# Nanobody design against a Nitrospirales Fe-S cluster protector protein

Target sequence (possibly one domain of the protein): MAMELCSKCGKPGEPVEEPLYMGKIEPLIKANVCLPCWTEWTNMRVMVINELRLNLGDPSGREQLKQQMWTFLNLPKDE

Starting nanobody: EVQLVESGGGLVQPGGSLRLSCAASGVTSSNNAMGWFRQAPGKGREFVATHTSVNGNVRTNYADSVKGRFTISRDNAGNSVYLQMNSLRAEDTAVYYCLFKAFLGGRVTPRQVYWGQGTQVTVSS

The predicted pose of the binder on its target:
Amino acid sequence: MAMELCSKCGKPGEPVEEPLYMGKIEPLIKANVCLPCWTEWTNMRVMVINELRLNLGDPSGREQLKQQMWTFLNLPKDE
Amino acid sequence: EVQLVESGGGLVQPGGSLRLSCAASGVTSSNNAMGWFRQAPGKGREFVATHTSVNGNVRTNYADSVKGRFTISRDNAGNSVYLQMNSLRAEDTAVYYCLFKAFLGGRVTPRQVYWGQGTQVTVSS
């Protein structure tokens, strides 16, 4: 059991172990975010797409969704 | 390479206080957490308290069993963390481990999590 701390909640939590199919950012998510907070994001993601009317067939829509995810999960910004 | 040096453990009577310290060296990222876990004999390692700083956002968290009795703090440079333990009880007896975790935004390194060697806290009449 991982006892690692989450960037979003600051608490230890169960790790995200299932494949996410997110390419190069998947290891980053798994290193920084616990399963409960990831699950919260997956629920919020649906609302974000619908409320902002994001077109995920378009690169700008995908980038906007990534920005929302980054902020929601408090993922580290570039240093 | 991050290195952690813990101090401050010892023997204390129920109701007493102790202050644990942990000094980190080799820290290169401002996005990190420092904190304390503990392990009693025959049990798994359990979360005690943490000070997390990511993107300038600071959070402190405590296990329910220590809220109101323990206080985590961090020095101005952010390289040392402290645990003030008040109103100690027999169930607080454990080896206390300092943890450091780096949160990485664009770089993958082989090691993000570091543990100290532990300091014994014994609460006994």

The site on the target comprised an N-terminal loop (Met3 to Pro12), a C-terminal loop (Asn74 to Glu79) and the helical residues Ile25, Leu28, Ala31, Asn32 and Trp70. The starting nanobody met it with all three CDRs and several framework residues. Numbering runs sequentially along each chain rather than by an antibody scheme. All structures and outcomes were computed, not measured.

1. The binder's leucine 104 was changed to serine and valine 108 to isoleucine, both in CDR3. Leu104 had hydrogen-bonded through its backbone to target Asn32, while Val108 had no consistent contact. The prediction was that this variant would outperform the running best, then the starting design, and both replacements were carried forward. Ser104 kept the bond, which did not require a leucine side chain, and Ile108 stayed off the target. Binder Ser29 lost its bond to target Glu79. The contacts did not explain the gain.

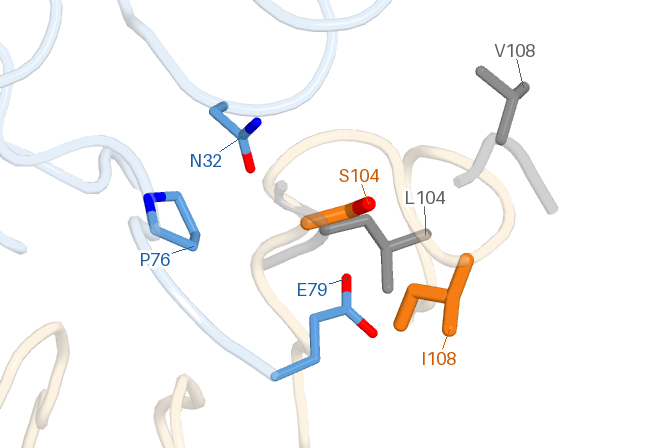
Leucine 104 to serine and valine 108 to isoleucine, with old side chains in gray, new ones in orange and target Asn32, Pro76 and Glu79 in blue. Only one of the repeated predictions is pictured each time, with dashes for its possible hydrogen bonds; the discussion ignores those that don't recur across predictions.

2. The binder's alanine 33 (CDR1) became asparagine, asparagine 55 (CDR2) glutamine, and arginine 107 (CDR3) glutamine. Ala33 had grazed target Leu5 and Arg107 target Glu79, while Asn55 had hydrogen-bonded to target Asn74 and the backbone of Leu75 and Lys77. The predicted effect on affinity was detrimental. Asn33 bonded to the target's Gly10 backbone, but Gln55 kept only the Lys77 bond, and binder Asn57 also let go of target Asn74. The longer amide probably fitted this loop less well.

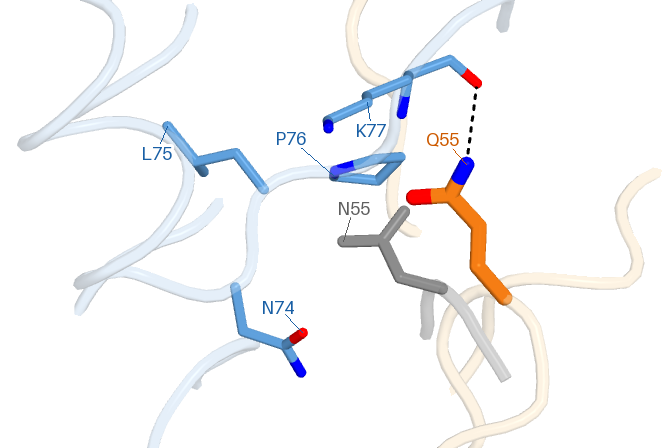
Asparagine 55 to glutamine, with target Asn74, Leu75, Pro76 and Lys77.

3. In the binder's CDR3, leucine 99 became glycine, serine 104 threonine and glycine 105 proline. Leu99 had rested against target Glu4 and Leu5, Ser104 had bonded to Asn32, and Gly105 had brushed Leu28, Trp70, Pro76 and Glu79. The replacements were predicted to make the binder less potent than the running best. Pro105 lay against target Pro76 to Asp78, but the Asn32 bond and position 99's packing disappeared. Glycine left Leu5 less covered, and proline may have constrained the binder's loop.

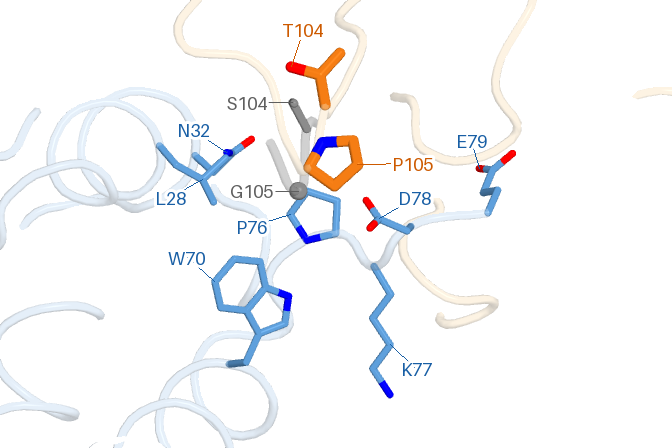
Glycine 105 to proline and serine 104 to threonine, with target residues including Leu28, Asn32 and Pro76.

4. The binder's threonine 52 (CDR2) became alanine and glycine 106 (CDR3) leucine. Thr52 had sat against target Gly10, and Gly106 had lightly touched Leu28 and Glu79. The running best was predicted to remain the better binder. Leu106 found a hydrophobic patch at target Ile25, Leu28 and Trp70, but Ala52 had no lasting contact. Binder Val54 and Asn57 also lost target Pro76 and Asn74, respectively, so a loosened CDR2 may have outweighed the new packing.

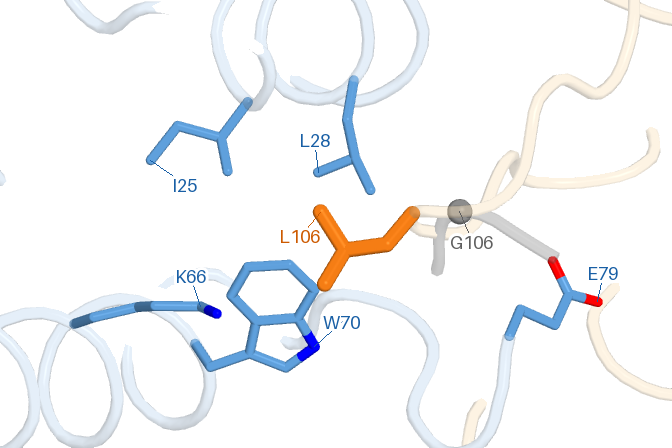
Glycine 106 to leucine, with target residues including Ile25, Leu28 and Trp70.

5. The binder's asparagine 31 (CDR1) became methionine, leucine 99 isoleucine and phenylalanine 103 (CDR3) leucine. Asn31 had contacted target Pro76, Leu99 had met Glu4 and Leu5, and Phe103 had spanned Leu5, Cys6, Ser7, Asn32 and Pro76. The expected effect on affinity was strongly detrimental. The complex could not be modelled reliably. Losing an aromatic ring that bridged several target segments was a plausible cause, though not an isolated one.

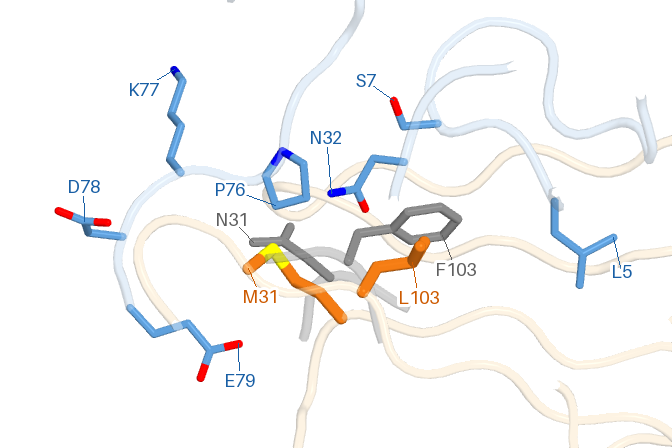
Phenylalanine 103 to leucine and asparagine 31 to methionine, with target residues including Leu5, Ser7, Asn32 and Pro76.

6. The binder's serine 104 became histidine and arginine 107 lysine. Ser104 had made the backbone bond to target Asn32, and Arg107 had only skimmed Glu79. The variant was predicted to be about as potent as the running best, which was retained. His104 preserved the bond, and Lys107 had no regular contact. Neither side chain appeared to contribute much.

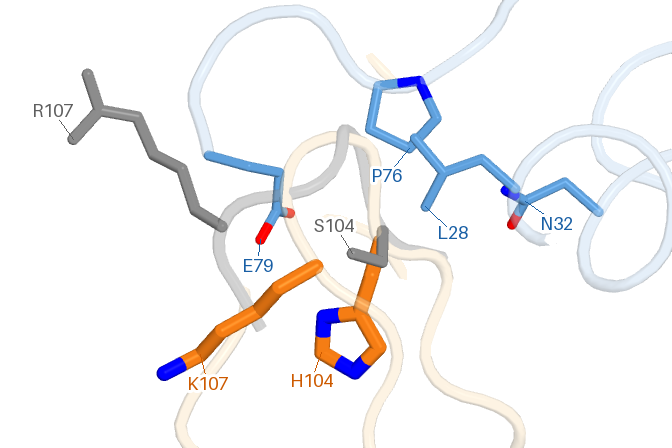
Serine 104 to histidine and arginine 107 to lysine, with target Leu28, Asn32, Pro76 and Glu79.

7. The binder's asparagine 55 became leucine, arginine 59 (CDR2) lysine and glycine 106 lysine. Asn55 had bonded to the target's C-terminal loop, Arg59 had leaned on Cys9, and Gly106 had grazed Leu28 and Glu79. Modelling left the running best as the stronger binder. Lys59 gained a bond to the target's Lys8 backbone, and Lys106 only brushed Leu28. Leu55 contacted target Pro76, but its nonpolar side chain could not replace asparagine's hydrogen bonds, a likely cost.

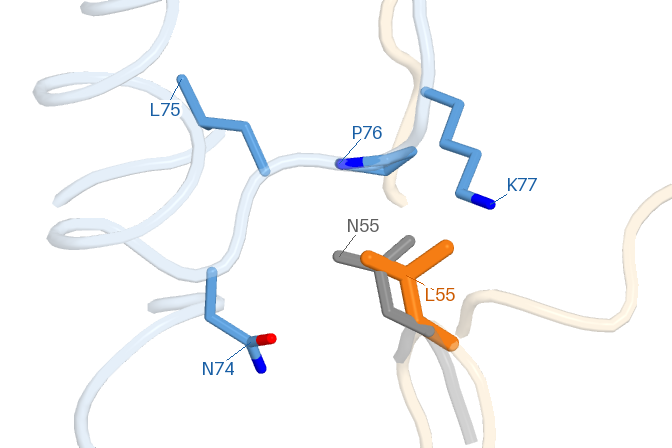
Asparagine 55 to leucine, with target Asn74 to Lys77.

8. The binder's lysine 101 (CDR3) became serine and serine 104 isoleucine. Lys101 had lain along target Leu5 and hydrogen-bonded to the backbone of Leu5 and Ala31, while Ser104 had bonded to Asn32. The computed effect on affinity was severely detrimental, and no dependable complex emerged. Serine was probably too short to link the target's N-terminal loop and helix as lysine had, although Ile104 may also have contributed.

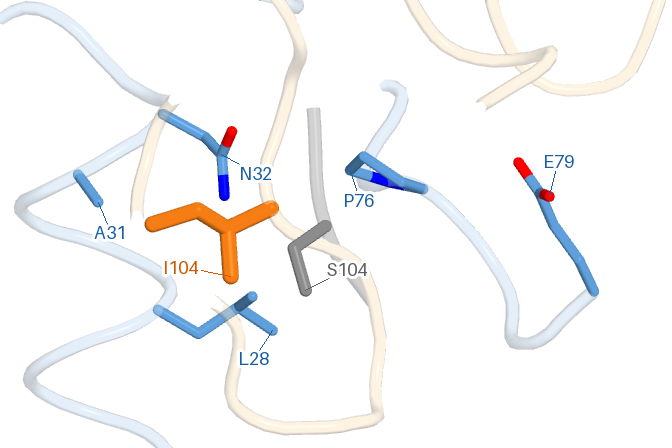
Serine 104 to isoleucine, with target residues including Leu28, Ala31 and Asn32.

9. The binder's leucine 99 became asparagine and lysine 101 serine. Both had contacted target Leu5, with Leu99 also meeting Glu4 and Lys101 bonding to the Leu5 and Ala31 backbone. The pair was predicted to render the binder far less potent than the running best. Both new residues merely grazed Leu5, the nanobody shifted, and its Asn55 and Asn57 lost target Asn74. Short polar side chains apparently could not hold the binder over this leucine.

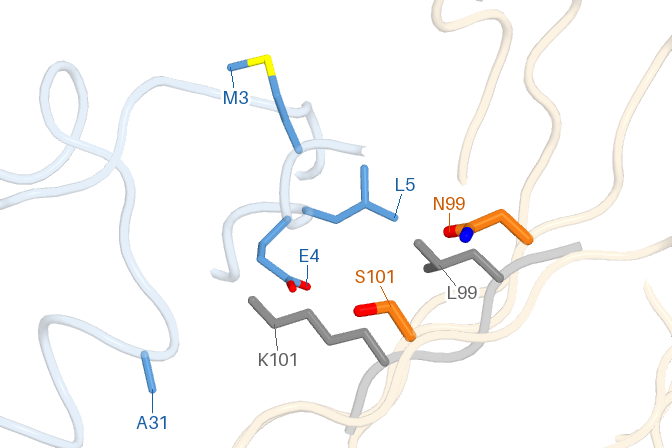
Lysine 101 to serine and leucine 99 to asparagine, with target Met3, Glu4, Leu5 and Ala31.

10. The binder's arginine 59 became glycine, lysine 101 serine and arginine 107 isoleucine. Arg59 had contacted target Cys9, Lys101 had held Leu5 and Ala31, and Arg107 had brushed Glu79. The running best was predicted to be much the better binder. Ile107 reached target Lys24, but Gly59 lost contact, Ser101 hardly met Leu5, and the bonds to Asn74 again vanished. A third steep decline with Ser101 pointed to the missing lysine, though it was never replaced alone.

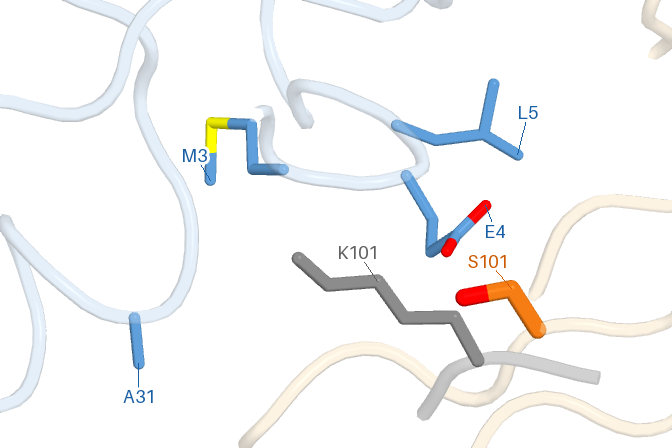
Lysine 101 to serine, with target Met3, Glu4, Leu5 and Ala31.

11. In the binder's CDR3, glycine 105 became aspartate and arginine 111 valine. Gly105 had skimmed target Leu28, Trp70, Pro76 and Glu79, while Arg111 had no persistent contact. The predicted effect on affinity was strongly detrimental. Val111 met target Ala31, but binder Lys101 lost its packing against Leu5, and Asn57 its bond to Asn74. Asp105 sat near target Leu28, Pro76 and Asp78, nonpolar and acidic neighbours that may have disfavored a carboxylate.

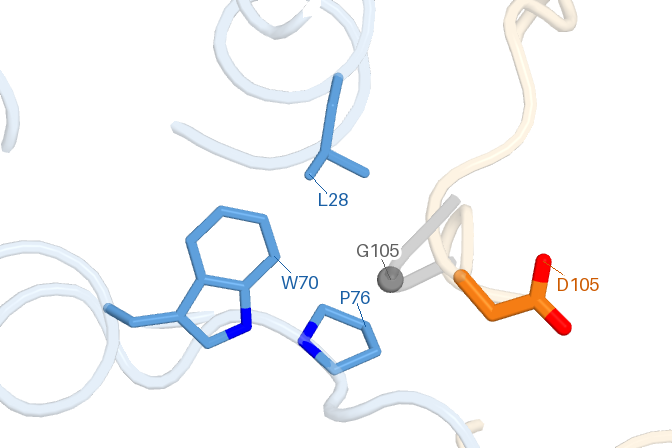
Glycine 105 to aspartate, with target Leu28, Trp70 and Pro76.

12. The binder's alanine 33 became lysine and lysine 101 leucine. Ala33 had lightly touched target Leu5, and Lys101 had bonded to the Leu5 and Ala31 backbone. These replacements were expected to leave the binder much less potent than the running best. No binding position could be assigned with confidence. Leucine lacked the amino group for those bonds, and Lys33 may have crowded the interface.

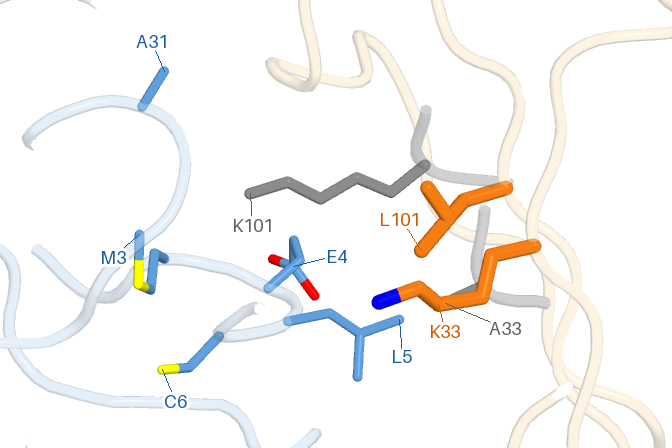
Lysine 101 to leucine and alanine 33 to lysine, with target Met3 to Cys6 and Ala31.

13. The binder's arginine 59 became histidine, phenylalanine 103 proline and proline 110 (CDR3) tyrosine. Arg59 had contacted target Cys9, Phe103 had covered Leu5 to Ser7, Asn32 and Pro76, and Pro110 had grazed Ala31. The running best was predicted to bind far better, and the variant's placement was too uncertain to interpret. Besides removing the aromatic ring, moving a proline within CDR3 could have reshaped the loop.

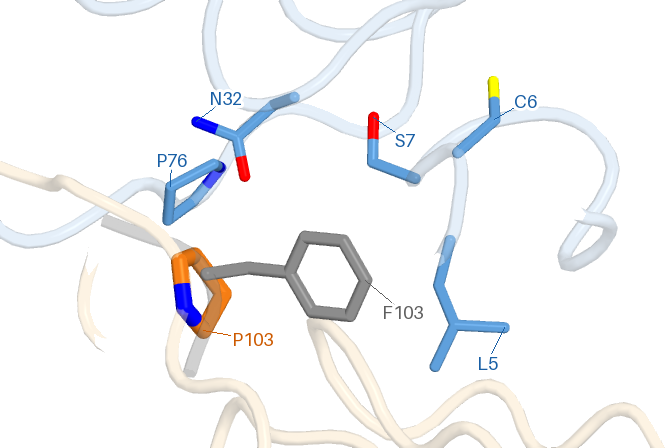
Phenylalanine 103 to proline, with target Leu5, Cys6, Ser7, Asn32 and Pro76.

14. The binder's asparagine 31 became valine, serine 104 tyrosine and arginine 107 lysine. These had, respectively, contacted target Pro76, bonded to Asn32 and brushed Glu79. The modelled effect on affinity was heavily detrimental. Val31 and Tyr104 kept their positions' contacts, but CDR2 lost others with target Cys9, Asn74 and Pro76. Since Lys107 had been tolerated in variant 6, Val31 or Tyr104 was the likelier cause, perhaps by displacing CDR2.

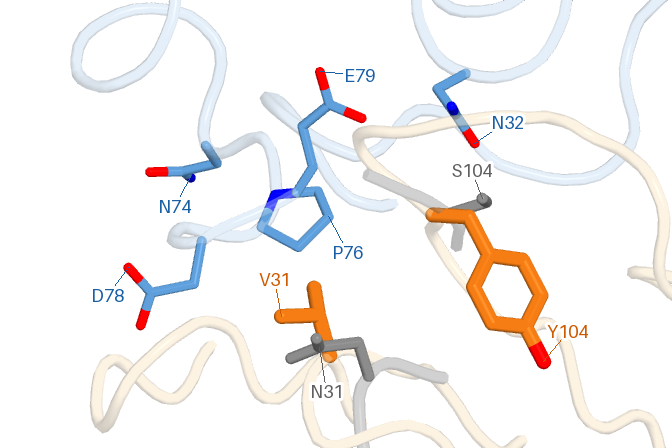
Serine 104 to tyrosine and asparagine 31 to valine, with target residues including Asn32, Asn74 and Pro76.

15. The binder's alanine 33 became glycine, threonine 52 arginine and glycine 106 leucine. Ala33 had grazed target Leu5, Thr52 had rested on Gly10, and Gly106 had skimmed Leu28 and Glu79. The variant was predicted to be more potent and became the running best, with all three replacements carried forward. Arg52 kept the Gly10 contact and hydrogen-bonded to the target's Ser7 and Lys8 backbone, while Leu106 settled against Trp70. Binder Phe103 lost target Pro76. Arginine's long, hydrogen-donating side chain likely suited the loop's carbonyls, and Gly33 may have made room. Leu106 had not been enough in variant 4, which suggested that positions 52 and 33 mattered.

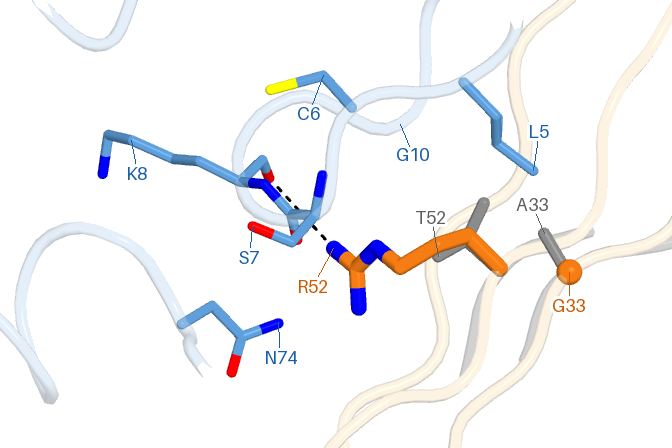
Threonine 52 to arginine and alanine 33 to glycine, with target residues including Leu5, Ser7, Lys8 and Gly10.

16. The binder's asparagine 55 became glutamate, phenylalanine 103 histidine and valine 113 (CDR3) histidine. Asn55 had bonded to target Asn74, Leu75 and Lys77, Phe103 had covered Leu5 to Ser7 and Asn32, and Val113 had contacted Glu4. The prediction put the running best far ahead as a binder, with no credible complex for the variant. Glutamate could not donate hydrogen bonds as asparagine had, and histidine was probably a poor substitute for the larger, nonpolar phenyl ring.

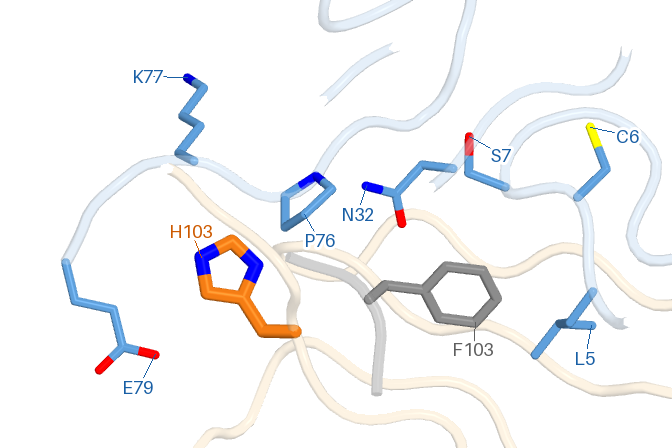
Phenylalanine 103 to histidine, with target residues including Leu5, Cys6, Ser7 and Asn32.

17. The binder's asparagine 55 became aspartate and phenylalanine 103 isoleucine. Asn55 had held the target's C-terminal loop, and Phe103 its Leu5 to Ser7 stretch and Asn32. The expected effect on affinity was sharply detrimental. Asp55 retained only the bond to target Lys77, Ile103 contacted only Pro76, and binder Arg52 lost its bonds to Ser7 and Lys8. Similar size at 55 and hydrophobicity at 103 were apparently insufficient without the amide and the ring.

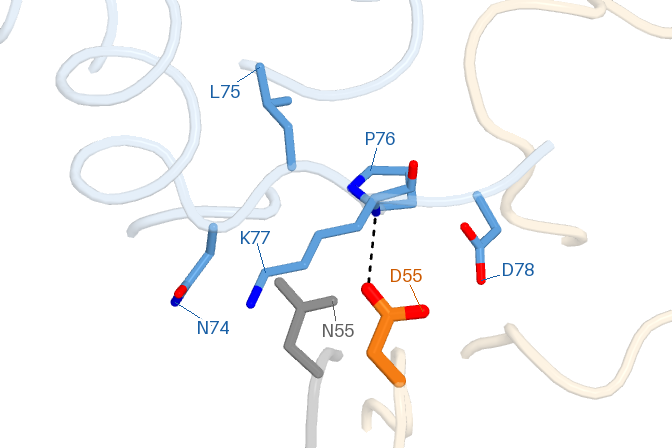
Asparagine 55 to aspartate, with target Asn74 to Asp78.

18. The binder's valine 54 (CDR2) became methionine, leucine 106 glutamate and arginine 107 leucine. Val54 had contacted target Asn74 and Pro76, Leu106 had rested on Trp70, and Arg107 had grazed Glu79. The variant was predicted to be less potent than the running best. Met54 added target Ser7 and Leu107 reached Lys24, but Glu106 left Trp70 and binder Asn57 lost Asn74. A charged side chain probably suited the hydrophobic patch poorly.

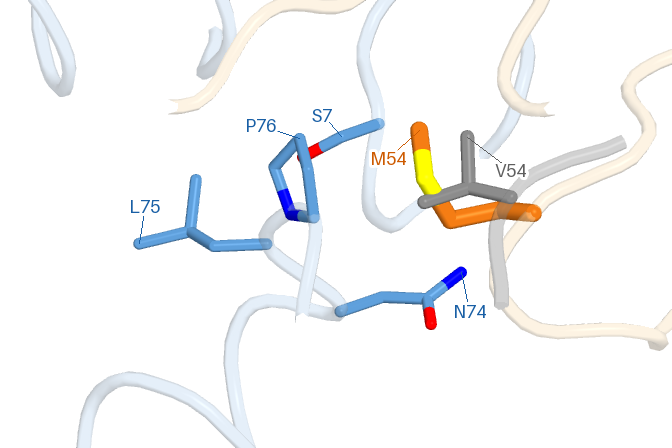
Valine 54 to methionine, with target Ser7, Asn74, Leu75 and Pro76.

The best design overall was variant 15, carrying Gly33, Arg52, Ser104, Leu106 and Ile108. It was predicted to bind far better than the starting nanobody, with a confidently modelled interface.

Final sequence: EVQLVESGGGLVQPGGSLRLSCAASGVTSSNNGMGWFRQAPGKGREFVATHRSVNGNVRTNYADSVKGRFTISRDNAGNSVYLQMNSLRAEDTAVYYCLFKAFSGLRITPRQVYWGQGTQVTVSS

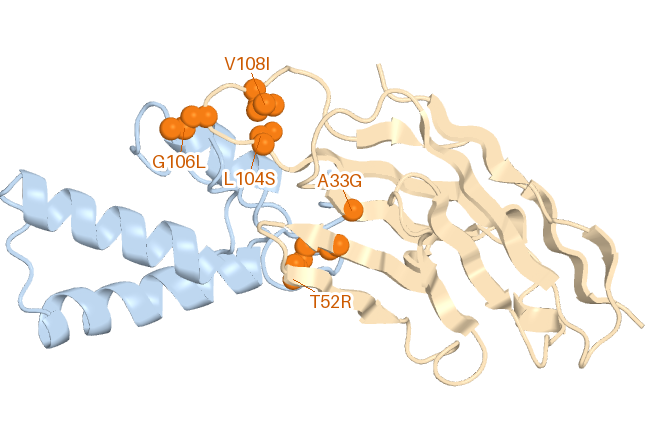
The whole final complex, with the target in pale blue, the binder in pale orange and side chains that differ from the start as orange spheres.

The predictions favored a binder that held both target loops, largely through hydrogen bonds to their backbone. Around target Leu5, they favored a long amine at binder position 101 (lysine), a nonpolar aromatic ring at 103 (phenylalanine) and leucine at 99. Target Ser7 to Gly10 suited the hydrogen-bonding side chains of binder Arg52, Arg59 and Asn61, while target Asn74 to Lys77 suited the short amides of Asn55 and Asn57, with Val54 alongside. The best design also placed a hydrophobic Leu106 against target Trp70 and kept a backbone bond from position 104, where serine or histidine served, to target Asn32.

The predictions disfavored replacing binder Lys101, Phe103 or Asn55, even conservatively in the last two cases. They also went against stripping away the side chain at 52, enlarging position 33, and placing acidic residues at 105 or 106. Every variant combined replacements, so these preferences for individual positions remained inferences.